# Shaping a minibinder against a DUF1488 protein

The starting design is a 94-residue minibinder that lays one strand along the edge of its target's sheet and rests helices against the target's helices. That target is a DUF1488 domain-containing protein from Pseudomonadota. All structures and binding outcomes here are computed, not measured.

Target sequence: MDTVETFYTVSLCDYPGLPEQERQRAEARYARVMERQLGGAEQVALALECVLGLEDTPPEEITEEAKALFARWTKASNAAIQAGMQGLGDGESSFFEVRFS

Starting binder: SNKSKRKEKEQDLGLLGYKVEDGAVQVVVRDDEGRKVMRVSGKVKSEEDKKKFLRIAIKQTKRKIEILKDLPDAKDLVEDAKINLEIYKELLAQ

A model of the two together, with the target as the first chain:
């Protein structure tokens, strides 16, 4: 549970047996890093919207601003996965899903 | 990329599978209602999920490289993505 006013959600999936409180803490660690790196919850949601749209955007139509935001998203995600998985066991096939609310 | 880079990563991780270097494995997928979501994983999954995941990851990593290749501040991200692309292709071929 990342915020009371929800612009996006983070869900830790496919971790059988993880206590709910630990799942919520992992999701919060992930979100906290994303928000720190991108400038707040609304900015994470704006970046997410951009990045999800790039799959369907012809390369010649992708703006320089969108490319820079994708790079920032990627760097933020690299840091966020490390924080979110902190203290969780090895060998797990779990993943985080990030979606608009 | 090449077999020596893959062997170095396998030795570093001590497993048959890979933890992608300092990066997350990120893919856009659709949920049951058709909405796009971002999945972010630090590890490659089981053998069945592995092949499906790898095909998606290969496609989207190629696209990431195309999008970022000329952005000066993304040089390291592009290099990491190229290494990851070769690893995904080799894992898929197994």
């Amino acid at each position: 549970m990342d915020t009371v006013e929800t612009f996006y959600t983070v869900s830790l999936c496919d971790y059988p047996g993880l206590p709910e409180q630990e799942r919520q803490r992992a999701e919060a660690r992930y979100a906290r890093v994303m928000e720190r790196q991108l400038g707040g919850a609304e900015q994470v949601a704006l970046a997410l919207e951009c990045v999800l749209g790039l799959e369907d955007t012809p390369p010649e139509e992708i703006t320089e601003e969108a490319k820079a935001l994708f790079a920032r998203w990627t760097k933020a995600s690299n840091a966020a996965i490390q924080a979110g998985m902190q203290g969780l066991g090895d060998g797990e096939s779990s993943f985080f899903e990030v979606r608009f609310s | 990329s090449n077999k020596s880079k893959r062997k170095e990563k396998e030795q570093d991780l001590g497993l048959l599978g890979y933890k992608v270097e300092d990066g997350a494995v990120q893919v856009v997928v659709r949920d049951d209602e058709g909405r796009k979501v971002m999945r972010v994983s630090g590890k490659v999954k089981s053998e069945e999920d592995k092949k499906k995941f790898l095909r998606i990851a290969i496609k989207q990593t190629k696209r990431k490289i195309e999008i970022l290749k000329d952005l000066p501040d993304a040089k390291d991200l592009v290099e990491d993505a190229k290494i990851n692309l070769e690893i995904y292709k080799e894992l898929l071929a197994q």

On the binder's second strand, Met38 and Val40 pair backbones with target Val98 and Phe96. From its second helix, Ile67 nestles among target Leu54, Ile62, Lys67 and Phe70. Each mutant is made from and compared with the working design, the best one so far.

## The rim and the strands

What does D22N+K43R+D73E do, altering two loops and the second strand? Predicted binding is greatly improved, and this becomes the working design. Binder Arg43 trades lysine's salt bridge with target Asp90 for packing and a hydrogen bond to that residue's backbone. Binder Glu73 gains a backbone hydrogen bond to target Lys75, while position 22 loses a faint contact with target Asn78. No single replacement can take the credit.

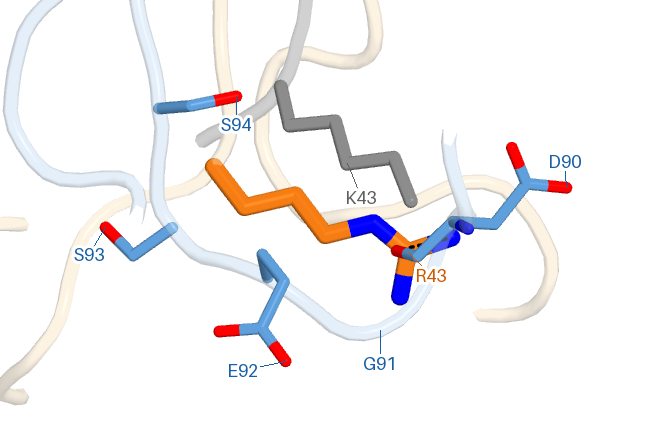
K43R near target Asp90 to Ser94, with the old binder overlaid on the new pose, the old side chain gray, the new orange and target residues blue. These views use one predicted model apiece and draw its polar contacts as dashes; the description keeps to bonds found in a majority of the models.

How does V28E+V44R fare, in the first strand and a loop? This mutant is expected to be a weaker binder. Like valine, binder Glu28 lies against target Leu52 and Glu55, but it puts one negative charge beside another. That repulsion may outweigh the new hydrogen bond from binder Arg44 to the backbone of target Ser93.

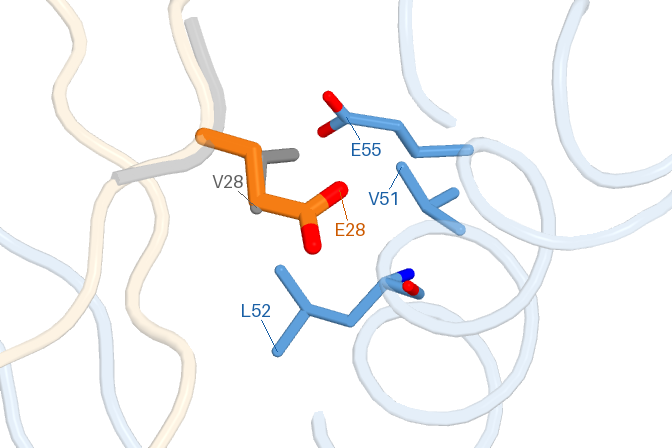
V28E beside target Val51, Leu52 and Glu55.

What about A24T, in the loop before the first strand? Predicted binding is reduced. Threonine keeps alanine's contact with target Ile81, but the backbone hydrogen bond to target Asn78 gives way to simple packing. The branched side chain may nudge the loop out of bonding position.

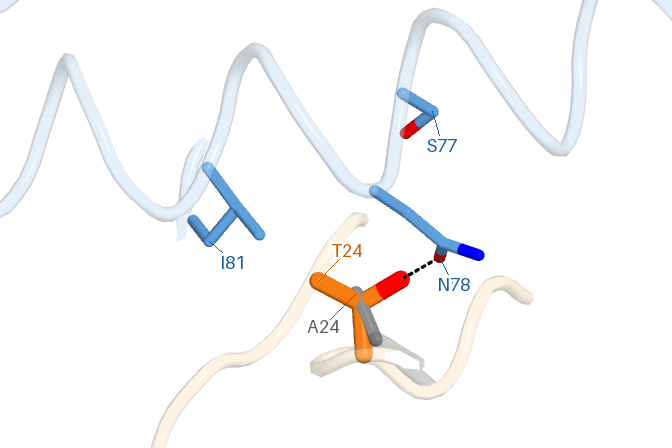
A24T beside target Ser77, Asn78 and Ile81.

How does the second strand take M38I? Predicted binding is essentially unchanged, so methionine stays. Isoleucine preserves the backbone pairing and the contacts with target Val51, Leu52 and Trp73, and also reaches target Leu48. This greasy patch seems to accept either hydrophobic shape.

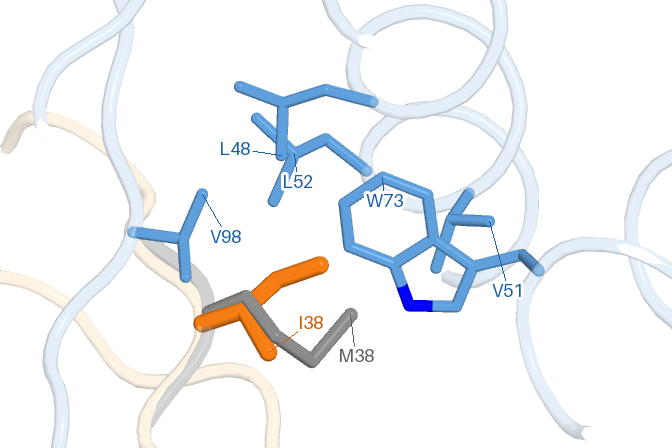
M38I among target Leu48, Val51, Leu52, Trp73 and Val98.

## Against the target's helices

What follows from I67D, in the second helix? The mutant is expected to be a far weaker binder. Aspartate holds none of isoleucine's contacts with target Leu54, Ile62, Lys67 and Phe70, and the binder shifts position. A short, charged group probably costs too much to bury in this largely nonpolar pocket.

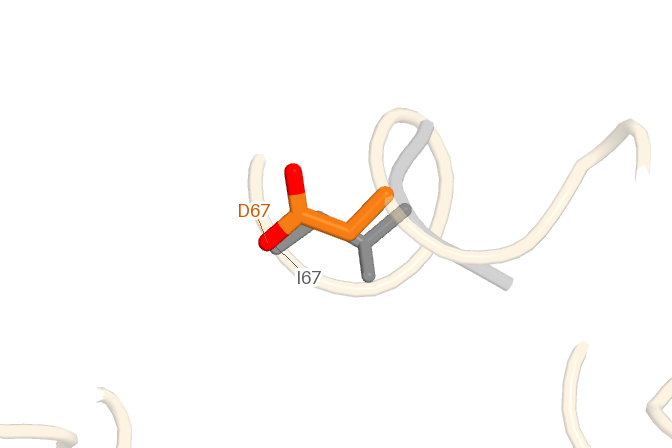
I67D with the old binder overlaid on the new pose and no target residue near enough to draw.

Where does Q26R+V28H, on the first strand, lead? It reduces predicted binding. Binder Gln26 hydrogen-bonds to target Trp73 and Ser77, whereas arginine bonds to target Asn78 instead. Binder His28 still meets target Leu52 but leaves target Glu55. Either change could be responsible.

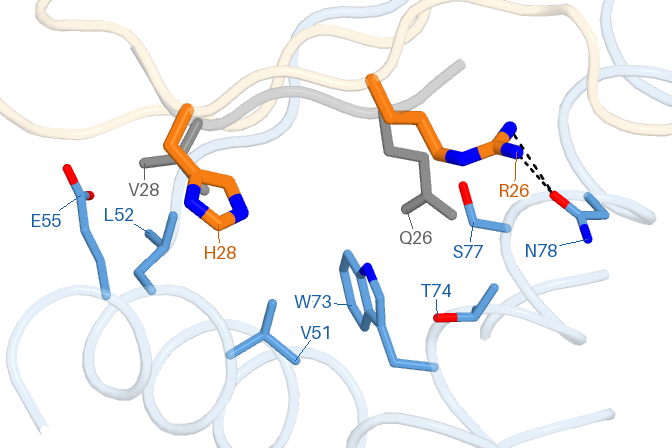
Q26R+V28H with target Leu52, Glu55, Trp73, Ser77 and Asn78.

And I67W, an aromatic replacement in the second helix? Predicted binding is sharply reduced. Tryptophan touches target Leu54 and Ile62 but loses target Lys67 and Phe70, and nearby binder Arg63 loses its bond to target Thr57. Hydrophobicity alone appears insufficient, since the ring is probably too bulky to seat well.

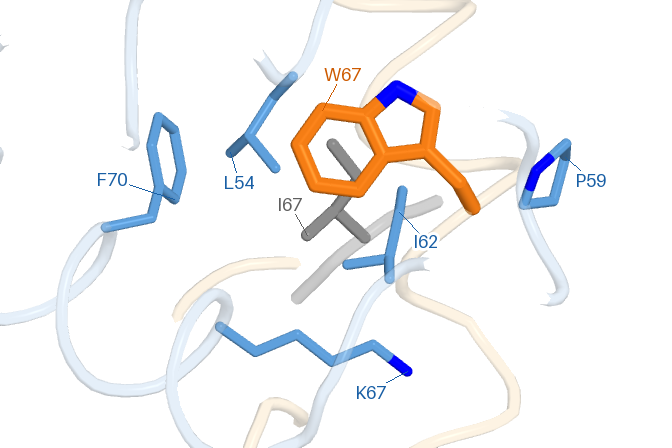
I67W with target Leu54, Pro59, Ile62, Lys67 and Phe70.

What happens with R43Q+R63W, in the second strand and second helix? A much weaker binder is expected. Binder Gln43 only grazes target Asp90 and Glu92, without arginine's hydrogen bond. Binder Trp63 leans on target Leu54, Glu55 and Ile62 but gives up the bonds to the backbone of target Leu54 and Thr57. Arginine's long reach suits exposed backbone carbonyls, though the two losses cannot be weighed separately.

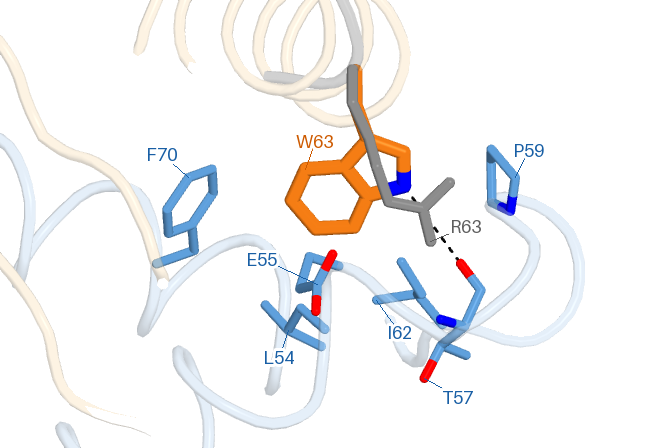
R63W near target Leu54, Glu55, Thr57 and Ile62.

## The second strand and its surroundings

How does V27E+K36L, with one replacement in each strand, compare? Predicted binding is improved, and both enter the working design. Binder Leu36 keeps lysine's packing against target Leu52 while dropping the hydrogen bond to it and the salt bridge with target Asp56. Binder position 27 has no lasting target contact before or after. Small shifts occur elsewhere, but the contacts do not clearly explain the gain.

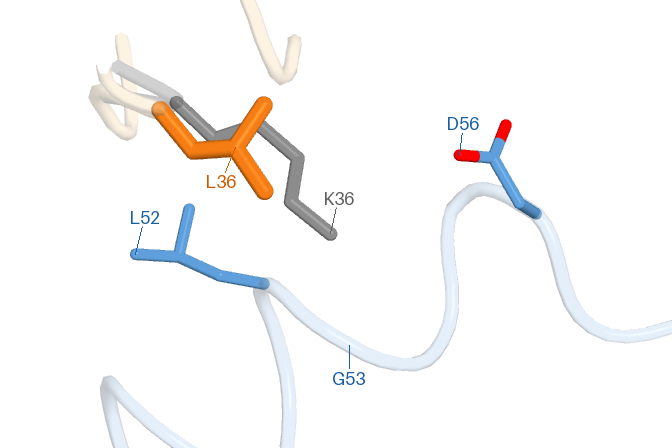
K36L beside target Leu52, Gly53 and Asp56.

What does M38I+K64D do across the second strand and second helix? It leaves predicted binding about the same, and neither replacement is kept. Binder Ile38 remains paired, gaining side-chain contact with target Leu48 and Val98 while losing target Leu52. Binder Asp64 retains target Phe70 but, being shorter than lysine, may be unable to reach target Thr74.

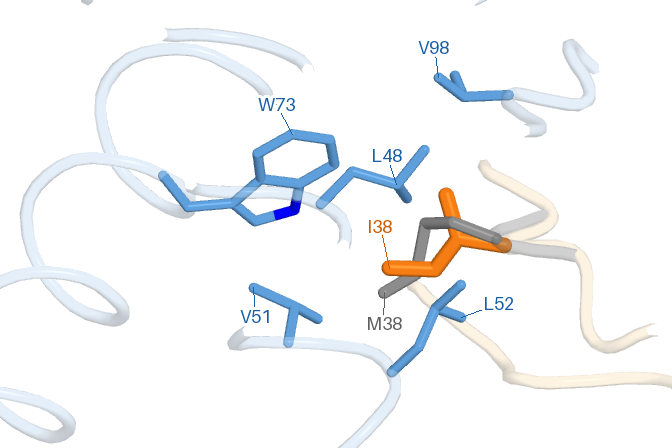
M38I with target Leu48, Val51, Leu52, Trp73 and Val98.

How do the loops respond to N22Q+E73Y? Predicted binding is about level, so the working design stands. Binder Gln22 loses a glancing contact with target Asn78. Binder Tyr73 exchanges the bond to target Lys75 for packing and a hydrogen bond at target Ala68, plausibly an even trade.

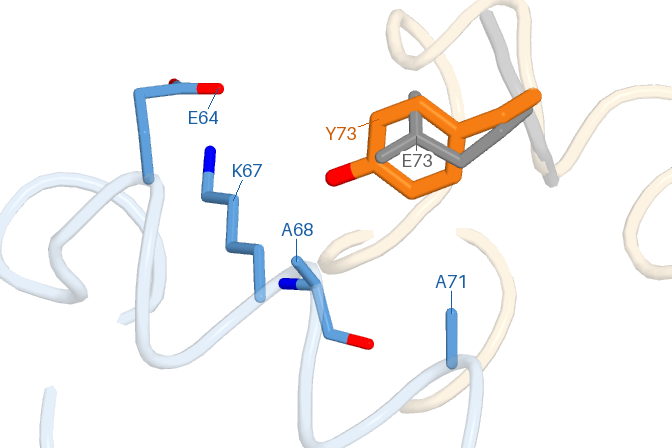
E73Y near target Glu64, Lys67, Ala68 and Ala71.

What comes of S41F, in the second strand? This mutant is expected to be a stronger binder and becomes the working design. Serine and phenylalanine both merely brush target Ile81, Ser94 and Phe95, so the contacts offer no explanation. Phenylalanine's preference for strands might steady the pairing edge.

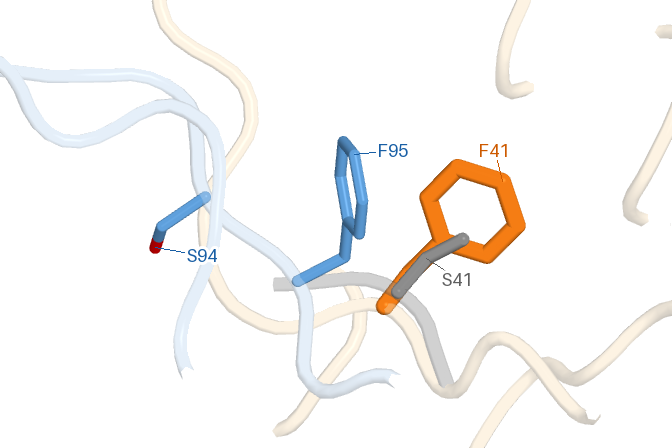
S41F beside target Ser94 and Phe95.

What is the effect of K64E+I67L, both in the second helix? Predicted binding is roughly unchanged, and the pair is set aside. Binder Glu64 loses target Thr74, and binder Leu67 loses target Ile62 and Lys67, yet both still touch target Phe70. Keeping that contact may be what separates leucine from aspartate and tryptophan at position 67.

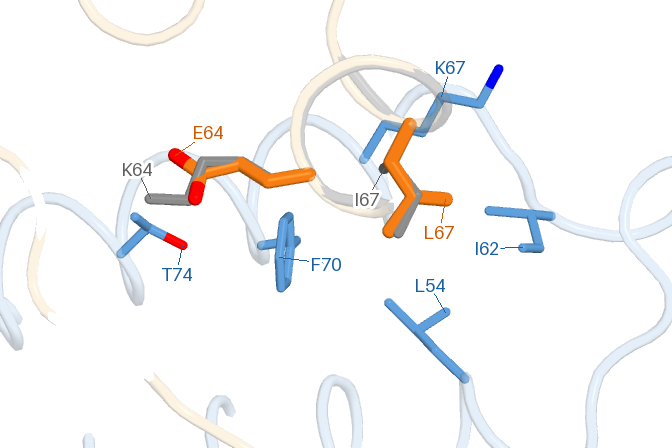
K64E+I67L with target Leu54, Ile62, Lys67, Phe70 and Thr74.

How does V40F play out in the second strand? Expect a weaker binder. The backbone pairing survives, but the ring leaves valine's partner, target Ile81, for target Tyr30, Trp73, Ser77 and Val98. Binder Gln26 meanwhile loses its hydrogen bond to target Ser77, which suggests crowding. Touching more residues need not mean fitting better.

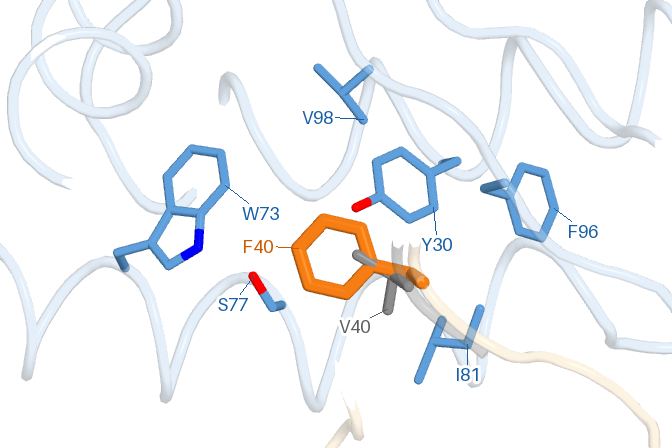
V40F among target Tyr30, Trp73, Ser77, Ile81, Phe96 and Val98.

And L36V, earlier on the same strand? Predicted binding is greatly reduced. Valine touches target Leu52 as leucine does, and although binder Ile67 loses target Lys67, the contacts hardly explain so large a drop. Valine may be too short to cover this spot as leucine or lysine can.

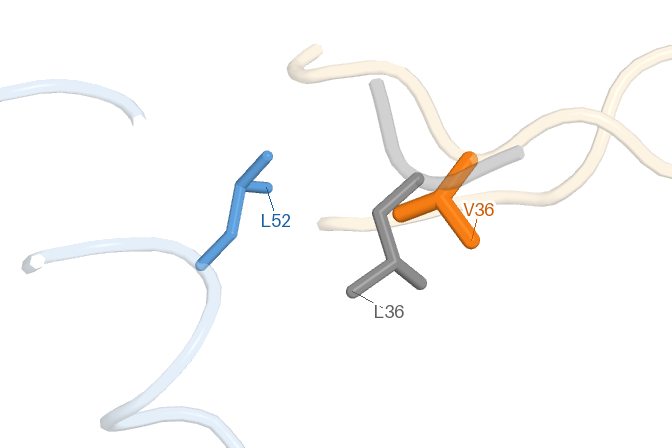
L36V beside target Leu52.

What results from L36K+K52E+K89E, spanning the second strand and the second and third helices? Predicted binding is about the same, and the working design is retained. Binder Lys36 still lies against target Leu52, regaining the hydrogen bond there and the salt bridge with target Asp56. Binder positions 52 and 89 make no stable target contact either way. Lysine thus looks workable in this combination, and no mutant compares it with leucine in isolation.

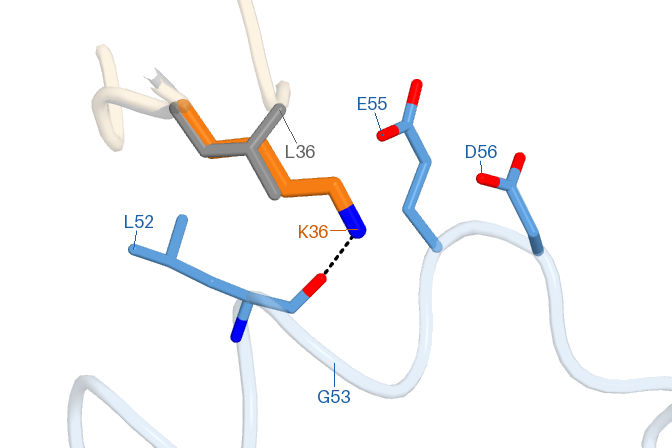
L36K beside target Leu52, Gly53, Glu55 and Asp56.

## The whole interface

The best design overall carries D22N+V27E+K36L+S41F+K43R+D73E and is expected to be a far stronger binder than the start.

Final binder: SNKSKRKEKEQDLGLLGYKVENGAVQEVVRDDEGRLVMRVFGRVKSEEDKKKFLRIAIKQTKRKIEILKDLPEAKDLVEDAKINLEIYKELLAQ

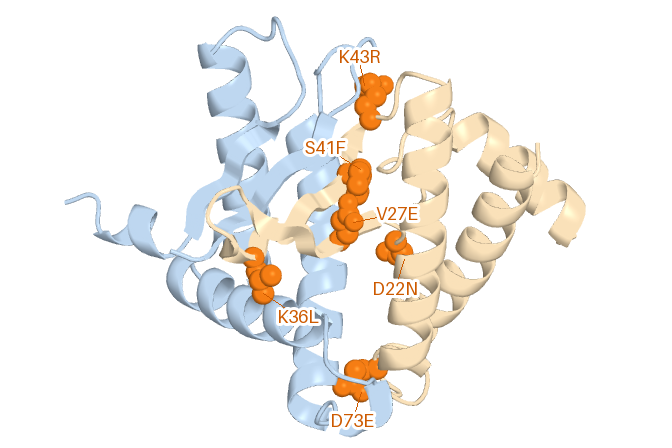
The final complex, with the target pale blue, the binder pale orange and side chains that differ from the start as orange spheres.

The predictions favor a binder strand that pairs with target Ser94, Phe96 and Val98. Along that strand, they favor leucine or possibly lysine at 36, methionine or isoleucine at 38, compact valine at 40 and phenylalanine at 41. Binder position 67 calls for a medium aliphatic side chain that reaches target Phe70. Around this core they favor binder Ala24 and, on the evidence of combined replacements only, Val28 and the hydrogen-bonding Gln26, Arg43 and Arg63.

On the binder, they argue against aspartate or tryptophan at 67, phenylalanine at 40, valine at 36, threonine at 24 and, less certainly, a negative charge at 28 beside target Glu55.